# Study Guide: A Helical Minibinder against an FMN-Binding Domain

The target is an FMN-binding domain-containing protein from an unclassified Elusimicrobiota.

Target sequence: MILSQKDALALAFPAATTVERRTAFLSDSQVRAAEKAAQSKIETKVWTYYVGRSSAGVTGTAYFESHVVRAMDETFMVVVEPDGKVRFVEILSFCEPDEYLASKRWLGQFKGRPLDEELLLRRGLRNITGASLTSEAITRGVRRVLAVHGALNDLPPNVVD

Starting binder sequence: DEEADEIIADLIKYLRSRFGGDKAELVNEAIEKLKKVKAEDPSSLESLREAIEKVLDEVEKKQ

In silico complex, binder last:
């Protein structure tokens, strides 16, 4: 355990007046849309997330993702800006040797990124040498979060009008 | 426990909003099943989430 969920939410929303927990339920069509946008399988319809609010409105939305790397669960938080771009990514739990841990510098690559074709390793994101499973898992998780966030907020990935 | 109650409340609102008409009896049955799951293991959010996944699959596939 590197960081508790409570402490992570404090980092996500330092200026928020309130942080509200919400649970959303995806329809089959929302799952399919999110899978297409993320280019990754969405394995759950049940999504808990946290909305930060201030007097000026929504400050951001936080999601917690987990994945298995070498039979160990790892957990991270993705904070999404009101405009749908990543604010930052923070690791909560990591049970592998430190050499496989994504550095703060590597995680910083997500800042300001929307869900698009550049949000992929060896495209817009540099890989972590020697930790491809970790970097791939986090990248896929961020893509899934942004895709689900878009589906819940009616933010289609590629709409032509 | 508090989170489990919040999830169930959100789910009831969602199911009744989306499926309430022709599927009202199916929705009521699903809600009662979820209350039982919570009562049997009030500390396990994983058990509740799994039951919710099954309910969502059943309600969406039925007609």
């Amino acid at each position: 355990m590197i960081l508790s969920q409570k402490d992570a939410l404090a980092l996500a929303f330092p200026a928020a007046t309130t942080v509200e927990r919400r649970t959303a339920f995806l329809s089959d069509s929302q799952v399919r849309a999110a899978e297409k946008a993320a280019q990754s399988k969405i394995e759950t319809k049940v999504w808990t997330y946290y909305v930060g609010r201030s007097s000026a409105g929504v400050t951001g939305t936080a999601y917690f993702e987990s994945h298995v790397v070498r039979a160990m669960d790892e957990t991270f938080m993705v904070v999404v800006e009101p405009d749908g771009k990543v604010r930052f990514v923070e690791i909560l739990s990591f049970c592998e040797p430190d050499e496989y841990l994504a550095s703060k510098r590597w995680l910083g690559q997500f800042k300001g990124r929307p869900l698009d074709e550049e949000l992929l390793l060896r495209r817009g994101l540099r890989n972590i040498t020697g930790a491809s499973l970790t970097s791939e898992a986090i990248t896929r998780g961020v893509r899934r979060v942004l895709a689900v966030h878009g589906a819940l907020n009616d933010l289609p990935p590629n709409v032509v009008d | 426990d508090e989170e489990a109650d919040e999830i169930i409340a959100d789910l009831i609102k969602y199911l009744r909003s989306r499926f309430g008409g022709d599927k009202a009896e199916l929705v009521n049955e699903a809600i009662e099943k979820l209350k039982k799951v919570k009562a049997e293991d009030p500390s396990s959010l994983e058990s509740l989430r799994e039951a919710i996944e099954k309910v969502l699959d059943e309600v969406e596939k039925k007609q």

Every structure and outcome here is computed, not measured: a design is called better or worse at binding according to how the interface scores in its predicted structure.

## Helix 3: positions 49 and 60

Q: Step 1 combines R49K and E60R, both on the binder's helix 3. Arg49 hydrogen-bonds to the target's Thr48. Glu60 packs on the target's Ser27 and Asp28 and bonds to the backbone of Asp28, whose like charge sits close by. How would this pair change the binder's engagement with the target?

A: It is predicted to strengthen engagement, so both mutations enter the working design. Lys49 now packs on the target's Val46, while the side chain of Arg60 hydrogen-bonds to the backbone of Phe25 and Leu26, though near the like-charged Lys45. Relief of the repulsion between Glu60 and Asp28 is a likely contributor, but the two mutations are not separated.

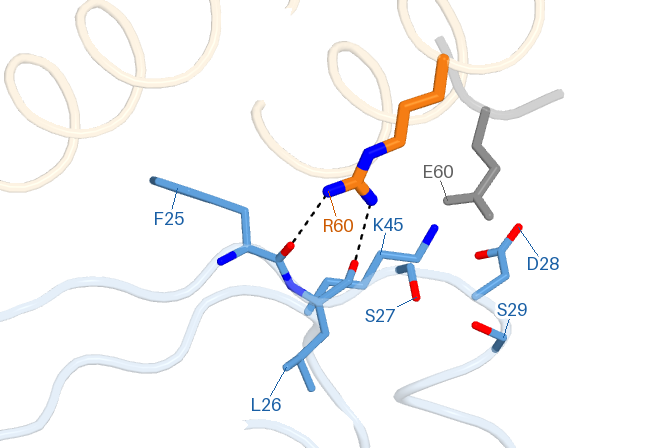
Close-up of E60R, with the old side chain in gray, the new one in orange and the target's Phe25, Leu26, Ser27, Asp28, Ser29 and Lys45 in blue. The close-ups each come from a single predicted structure, whose polar contacts are dashed; a bond that most other predictions lack is treated as absent in the text.

Q: Step 2 revisits the same positions with K49Y and R60G. Lys49 packs on the target's Val46, and Arg60 holds the backbone of Phe25 and Leu26. If both were adopted, would they be worth keeping for binding purposes?

A: No, predicted binding declines sharply, and the working design stays as it was. The model does not place the new side chains reliably, so their contacts can't be read. One plausible factor is that glycine has no side chain with which to replace arginine's hydrogen bonds.

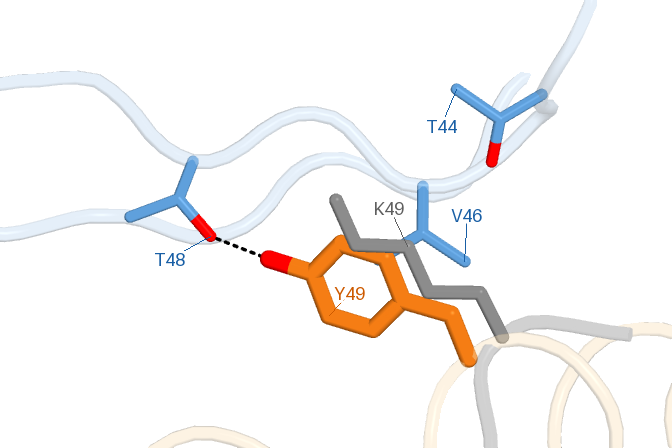
Close-up of K49Y with the target's Thr44, Val46 and Thr48.

## Helix 1 and the target's Arg21 and Phe25

Q: Step 3 makes D10E and Y14I on helix 1, D57A on helix 3 and K61R in the loop after it. Asp10 pairs with the target's Arg21 and also contacts Thr23 and Phe25; Tyr14 packs on Phe25; Asp57 pairs with the target's Lys45 but sits near its Asp28; Lys61 has no steady contact. True or false: with these four mutations, the binder is no longer predicted to bind as well as the working design.

A: True; it is predicted to bind far less well, and the set is dropped. No trustworthy placement shows what the new residues touch. D57A removes a negative charge that paired with Lys45, which may contribute, but four simultaneous mutations can't be untangled.

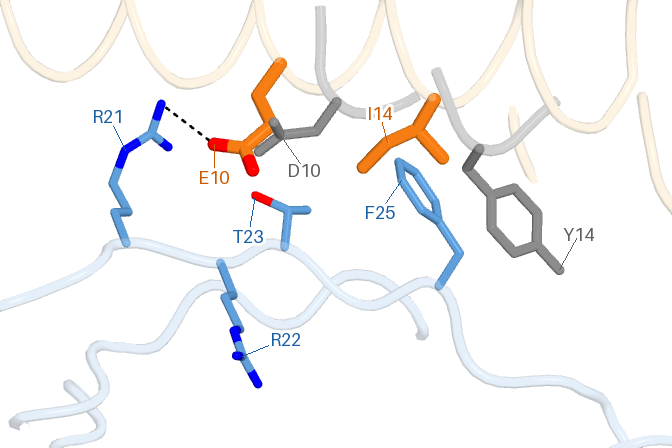
Close-up of D10E and Y14I with the target's Arg21, Arg22, Thr23 and Phe25.

Q: Step 4 is a single mutation, E6L, on helix 1. Glu6 packs on the target's Arg21 and forms a salt bridge with it. How would E6L change the interaction with the target?

A: It would weaken it greatly, according to the prediction, so Glu6 stays. The variant's pose is too uncertain to reveal new contacts. Leucine carries no charge to pair with Arg21, which may be part of the reason.

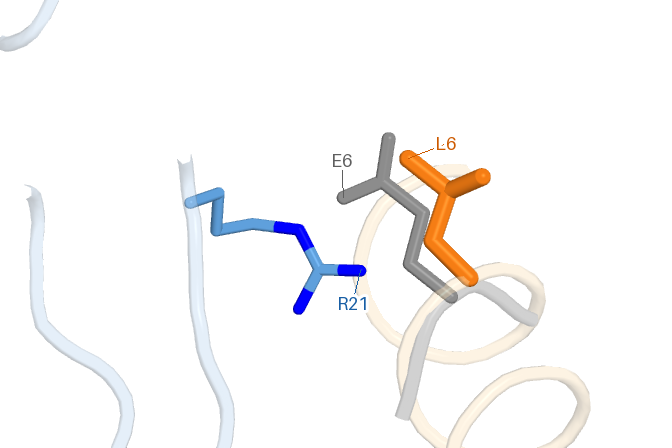
Close-up of E6L, laid onto the earlier design's pose, with the target's Arg21.

## Across both helices

Q: Step 5 brings together E6H on helix 1, I52V and L56E on helix 3, and K61I in the loop. Glu6 pairs with the target's Arg21, Ile52 packs on its Phe25 and Val46, Leu56 packs on Phe25, and Lys61 touches nothing steadily. How would this set change the binder's engagement with the target?

A: It is predicted to weaken engagement severely, and none of it is carried forward. The new contacts remain unresolved. L56E would put a charge where a greasy side chain met Phe25, a likely but unproven part of the loss.

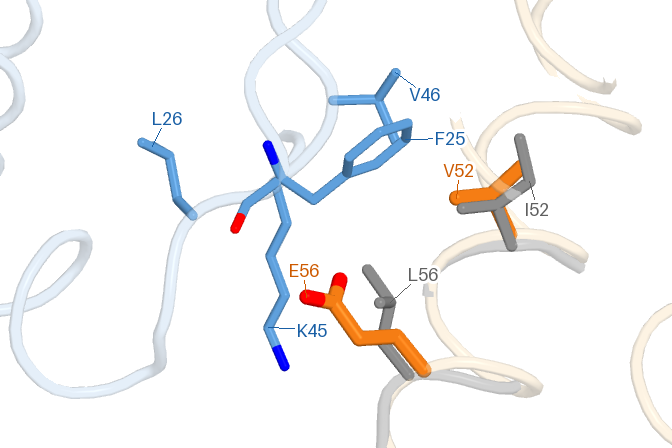
Close-up of I52V and L56E, laid onto the earlier design's pose, with the target's Phe25, Leu26, Lys45 and Val46.

Q: Step 6 tries E6Q and I7V on helix 1 with E53R and R60L on helix 3. Glu6 pairs with the target's Arg21; Ile7 makes only light contact with Thr23, Phe25, Val46 and Thr48; Glu53 bonds to Thr44 and the backbone of Lys45, packing on both; Arg60 bonds to the backbone of Phe25 and Leu26. If adopted, would the set be worth keeping for binding purposes?

A: No, binding is predicted to fall by a wide margin, and the working design is unchanged. The modelled position of the variant is unreliable, leaving its contacts unknown. E53R would bring a positive charge towards the target's Lys45, so repulsion is a reasonable suspect among the four.

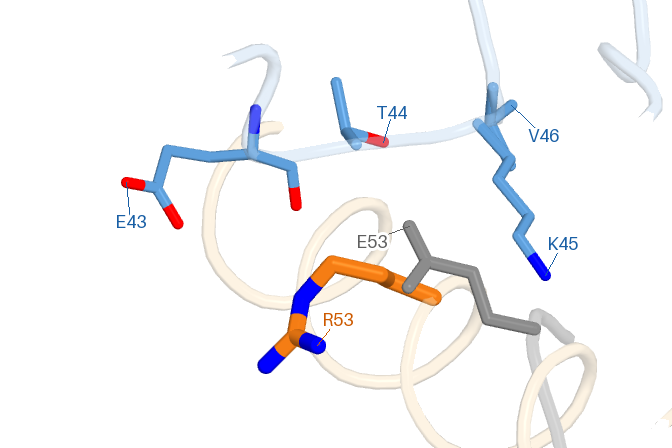
Close-up of E53R with the target's Glu43, Thr44, Lys45 and Val46.

Q: Step 7 makes I7N, D10L and Y14G on helix 1 and K49Q on helix 3. Ile7 lightly touches the target's Thr23, Phe25, Val46 and Thr48; Asp10 pairs with Arg21 and contacts Thr23 and Phe25; Tyr14 packs on Phe25; Lys49 packs on Val46. True or false: with this set, the binder is no longer predicted to bind as well as the working design.

A: True; the predicted loss is large, and all four mutations are discarded. The replacements have no dependable placement. Y14G removes the whole aromatic side chain facing Phe25 and D10L the charge facing Arg21, so either could matter.

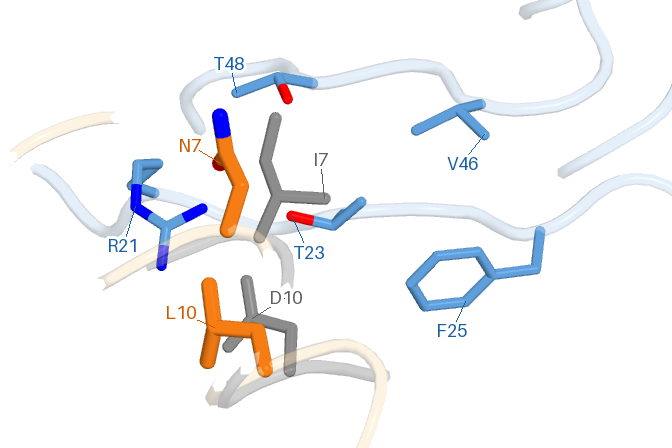
Close-up of D10L and I7N, laid onto the earlier design's pose, with the target's Arg21, Thr23, Phe25, Val46 and Thr48.

## Position 53 and the target's Thr44 and Lys45

Q: Step 8 is E53D alone, on helix 3. Glu53 hydrogen-bonds to the target's Thr44 and to the backbone of Lys45, and packs on both. How would E53D change the interaction with the target?

A: It would strengthen it, by prediction, and Asp53 joins the working design. Aspartate keeps every contact glutamate had, and the binder's Leu56 now also packs on Lys45. The acidic group is preserved, but the contacts don't really explain why the shorter side chain does better.

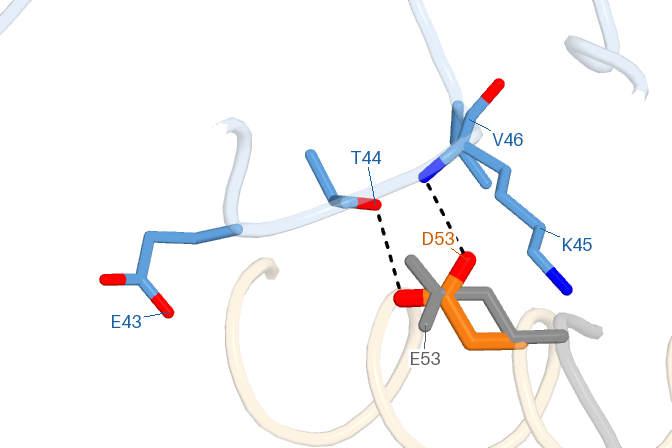
Close-up of E53D with the target's Glu43, Thr44, Lys45 and Val46.

Q: Step 9 joins E6L and L11F on helix 1 with D53V on helix 3 and K61A in the loop. Glu6 pairs with the target's Arg21, Leu11 packs on its Phe25, Asp53 bonds to Thr44 and the backbone of Lys45, and Lys61 has no steady contact. How would this set change the binder's engagement with the target?

A: It is predicted to weaken engagement badly, so the working design keeps its old residues. Leu6 still packs on Arg21 and Phe11 on Phe25, but Val53 only packs on Lys45, and Leu56 loses its contacts with Phe25 and Lys45. Valine's side chain cannot hydrogen-bond, which probably hurts at position 53, though the set doesn't isolate it.

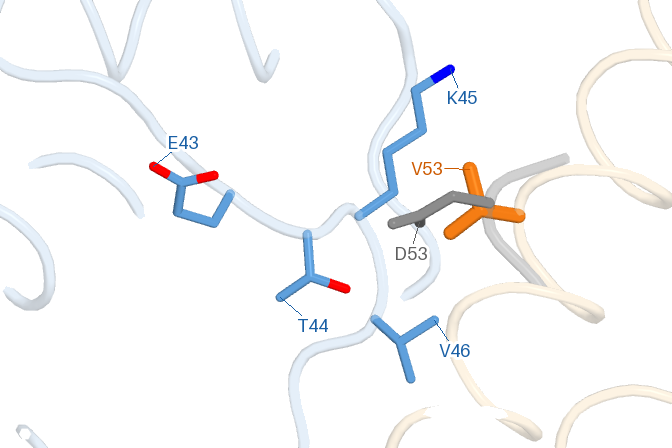
Close-up of D53V with the target's Glu43, Thr44, Lys45 and Val46.

## Helix 1 and the loops beyond it

Q: Step 10 is I8N alone, on helix 1. Ile8 has no steady contact with the target. If I8N were adopted, would it be worth keeping for binding purposes?

A: No, predicted binding declines, and Ile8 remains. Asn8 touches no target residue either, so contacts don't explain the result. Perhaps the greasy isoleucine supports the binder's own packing, which a polar residue would do less well.

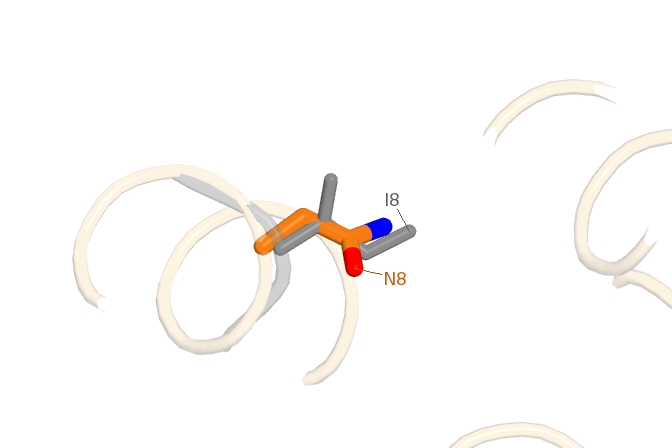
Close-up of I8N, with no target residue close enough to be drawn.

Q: Step 11 combines E6L and R18K on helix 1 with D22S and P42G in loops. Glu6 packs on the target's Arg21 and pairs with its charge; the other three have no steady target contact. True or false: with these mutations, the binder is no longer predicted to bind as well as the working design.

A: False; it is predicted to bind better, and all four mutations are carried forward. Leu6 packs on Arg21 without the salt bridge, and the other three still touch nothing. E6L alone fared far worse in step 4, on a design that still had Glu53, so the gain may depend on its companions or on Asp53; the contacts don't say which.

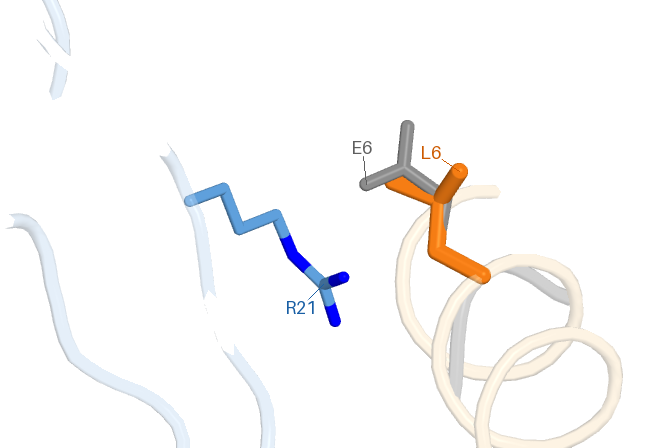
Close-up of E6L with the target's Arg21.

Q: Step 12 pairs I7L with L11F on helix 1. Ile7 lightly touches the target's Arg21, Phe25, Val46 and Thr48, and Leu11 packs on Phe25. How would this pair change the interaction with the target?

A: It likely wouldn't change it, by prediction, and the working design keeps Ile7 and Leu11. Leu7 packs on Val46 and Phe11 on Phe25. All of these side chains are greasy, which fits the similar result.

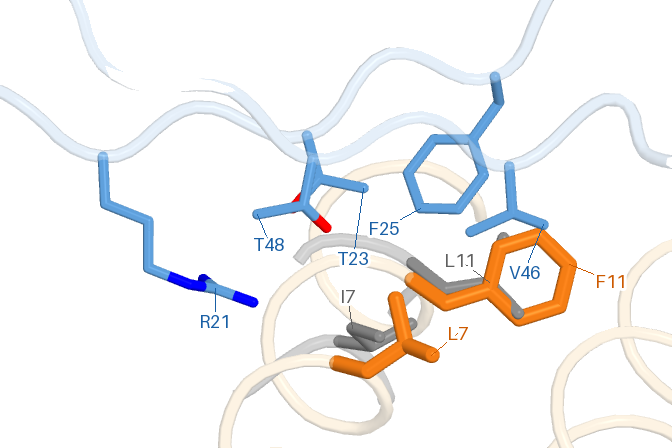
Close-up of I7L and L11F with the target's Arg21, Thr23, Phe25, Val46 and Thr48.

Q: Step 13 applies L6S and L11V on helix 1 with K49N and R60M on helix 3. Leu6 packs on the target's Arg21, Leu11 on Phe25 and Lys49 on Val46, while Arg60 bonds to the backbone of Phe25 and Leu26. How would this set change the binder's engagement with the target?

A: It is predicted to weaken engagement drastically, and the set goes no further. The contacts cannot be judged from such an uncertain pose. Methionine lacks arginine's charged, hydrogen-bonding group, one possible cause among four.

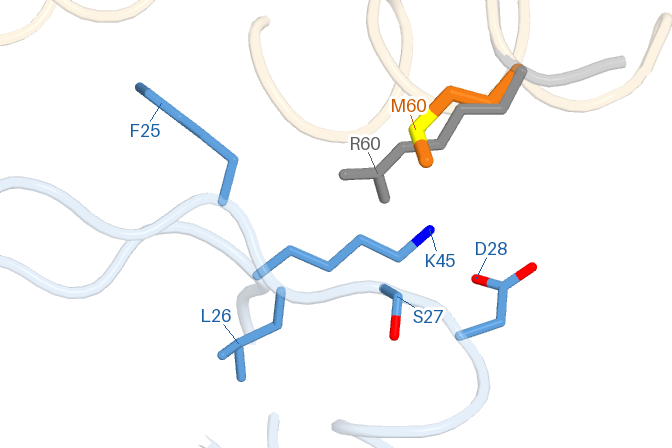
Close-up of R60M, laid onto the earlier design's pose, with the target's Phe25, Leu26, Ser27, Asp28 and Lys45.

Q: Step 14 makes E3I and Y14A on helix 1. Glu3 forms a salt bridge with the target's Arg21, and Tyr14 packs on Phe25. If both were adopted, would they be worth keeping for binding purposes?

A: No, binding is predicted to decline, and Glu3 and Tyr14 stay. Ile3 only grazes the target's Arg21, Thr48 and Tyr50. Ala14 packs on the target's Val160 instead of Phe25, while the binder's Lys18 and Phe19 gain contacts with Asp161 and Val160. Losing the charge pair with Arg21 may cost more than these contacts return.

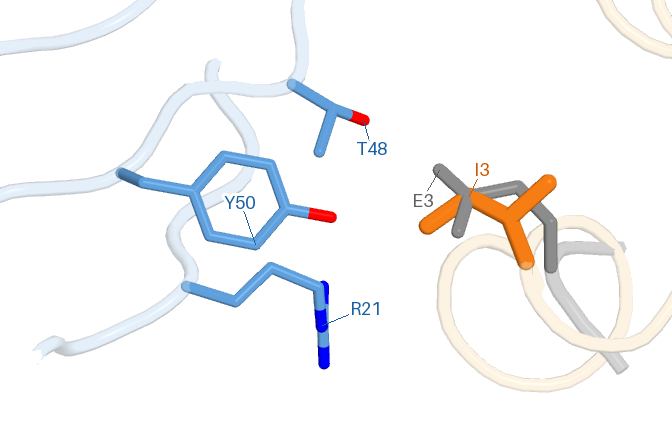
Close-up of E3I with the target's Arg21, Thr48 and Tyr50.

## Charged and greasy contacts together

Q: Step 15 sets I7L and L11F on helix 1 beside D53V and D57E on helix 3. Ile7 makes light contacts, Leu11 packs on the target's Phe25, Asp53 bonds to Thr44 and the backbone of Lys45, and Asp57 pairs with Lys45 near the like-charged Asp28. True or false: with this set, the binder is no longer predicted to bind as well as the working design.

A: True; it is predicted to bind much less well, and nothing is kept. Glu57 retains the Lys45 salt bridge and Phe11 still packs on Phe25, but Val53 only packs on Lys45. Asp10, Lys49 and Ile52 also lose packing contacts. Since I7L and L11F alone changed little, suspicion falls on the helix 3 pair, perhaps on valine's lack of hydrogen bonds.

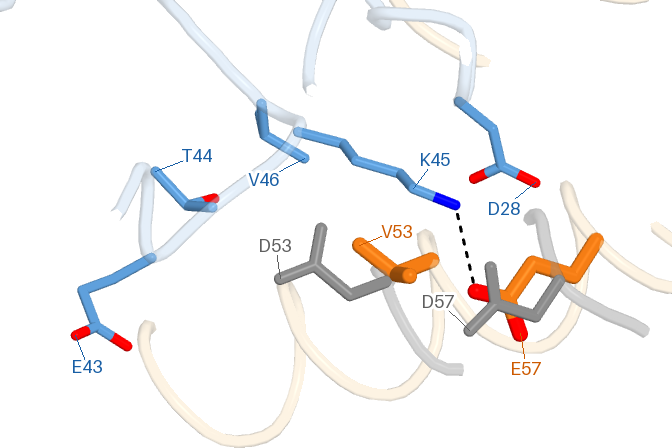
Close-up of D53V and D57E with the target's Asp28, Glu43, Thr44, Lys45 and Val46.

Q: Step 16 makes L6D and L11R on helix 1 with I52K and L56I on helix 3. Leu6 packs on the target's Arg21, Leu11 on Phe25, Ile52 on Phe25 and Val46, and Leu56 on Phe25 and Lys45. How would this set change the interaction with the target?

A: It would weaken it heavily, the prediction says, and the working design stands. No new contacts can be assigned with confidence. L11R and I52K would each put a charge against greasy Phe25, a likely reason for at least part of the loss.

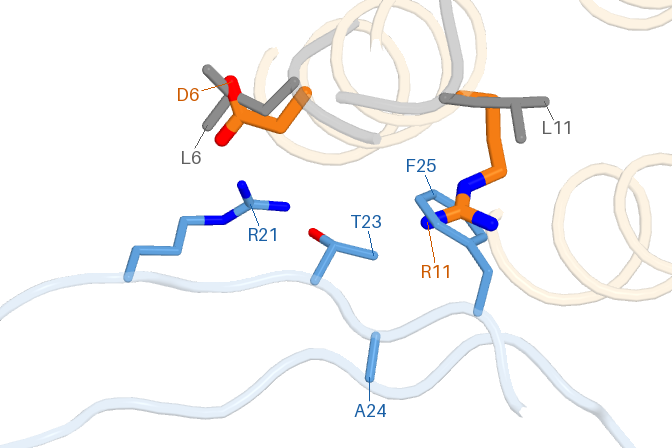
Close-up of L11R and L6D, laid onto the earlier design's pose, with the target's Arg21, Thr23, Ala24 and Phe25.

## A binder loop and the end of helix 3

Q: Step 17 is E40A alone, in a binder loop. Glu40 has no steady contact with the target. How would E40A change the binder's engagement with the target?

A: It is predicted to leave engagement about unchanged, and Glu40 is retained. Ala40 makes no steady contact either, consistent with a position away from the interface.

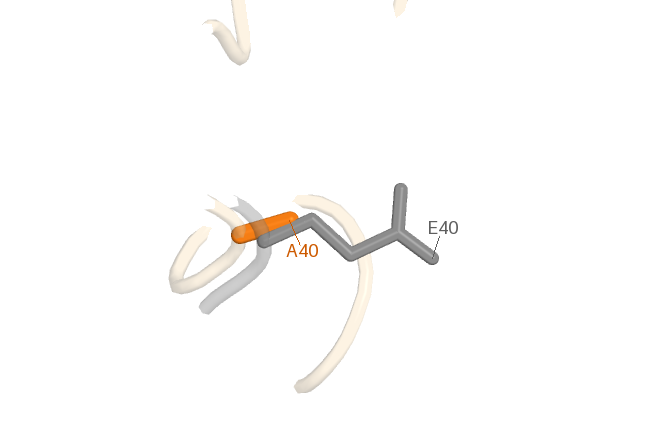
Close-up of E40A, with no target residue close enough to be drawn.

Q: Step 18 pairs I52G with R60K on helix 3. Ile52 packs on the target's Phe25 and Val46, and Arg60 bonds to the backbone of Phe25 and Leu26. If both were adopted, would they be worth keeping for binding purposes?

A: No, predicted binding drops steeply, and both are rejected. The variant's placement is too doubtful to list contacts. Glycine offers no greasy side chain to Phe25 and Val46, a probable factor, while R60K at least keeps the positive charge.

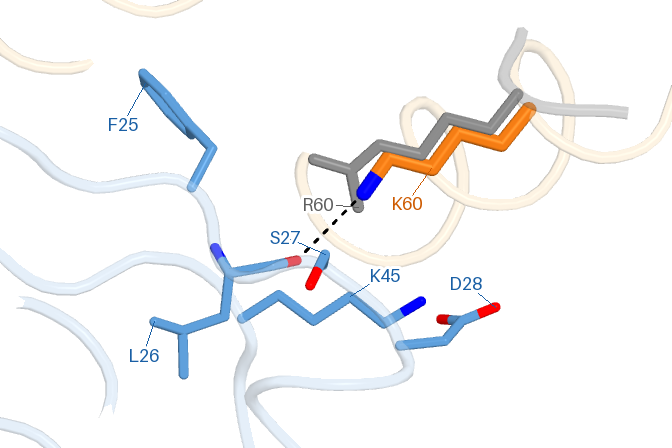
Close-up of R60K with the target's Phe25, Leu26, Ser27, Asp28 and Lys45.

Q: Step 19 joins E3L on helix 1 with R60A on helix 3. Glu3 pairs with the target's Arg21, and Arg60 bonds to the backbone of Phe25 and Leu26. True or false: with this pair, the binder is no longer predicted to bind as well as the working design.

A: True; it is predicted to bind less well, and the working design is kept. Leu3 makes only slight contact with the target's Arg21 and Thr48, and Ala60 has no steady contact. Both replacements lose a charged group that had a partner, which probably explains some of the decline.

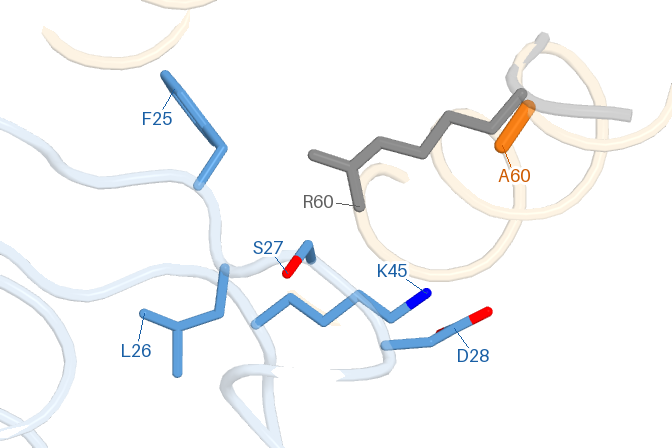
Close-up of R60A with the target's Phe25, Leu26, Ser27, Asp28 and Lys45.

## The overall best design

The best design is the one from step 11. It carries E6L, R18K, D22S, P42G, R49K, E53D and E60R, and is predicted to bind far better than the start.

Best binder sequence: DEEADLIIADLIKYLRSKFGGSKAELVNEAIEKLKKVKAEDGSSLESLKEAIDKVLDEVRKKQ

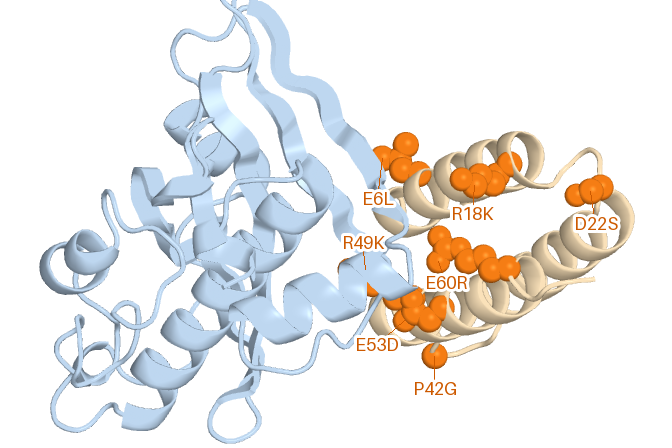
The whole final complex, with the target in pale blue, the binder in pale orange and the side chains that differ from the start as orange spheres.

## What this target wants from a binder

The predictions favor a greasy centre against the target's Phe25 and Val46, supplied by Leu11, Ile52 and Leu56, with Tyr14 also on Phe25. Phenylalanine seems tolerated at 11. Sets that put charges at 11, 52 or 56, or shrink 14 or 52 to glycine, all fare worse, though always alongside other mutations.

Around that centre, the predictions favor acidic side chains facing the target's positive ones: Glu3 and Asp10 towards Arg21, Asp53 and Asp57 towards Lys45. Position 53 gives the clearest lesson, because aspartate beats glutamate there in a single mutation; valine and arginine appear only in sets that do much worse. The evidence at 3, 10 and 57 comes entirely from combinations.

At 60, arginine reaches the backbone of Phe25 and Leu26, and no set that replaces it does better. Lys49, packing on Val46, has the same kind of support. Position 6 stays unsettled: leucine does badly alone but well in the company of step 11.

Finally, contact is not everything. Ile8 touches no target residue, yet changing it to asparagine is predicted to hurt, while Glu40 appears free to vary. The predictions advise against polar swaps at Ile8, positive charge near Lys45, and loss of the greasy side chains around Phe25.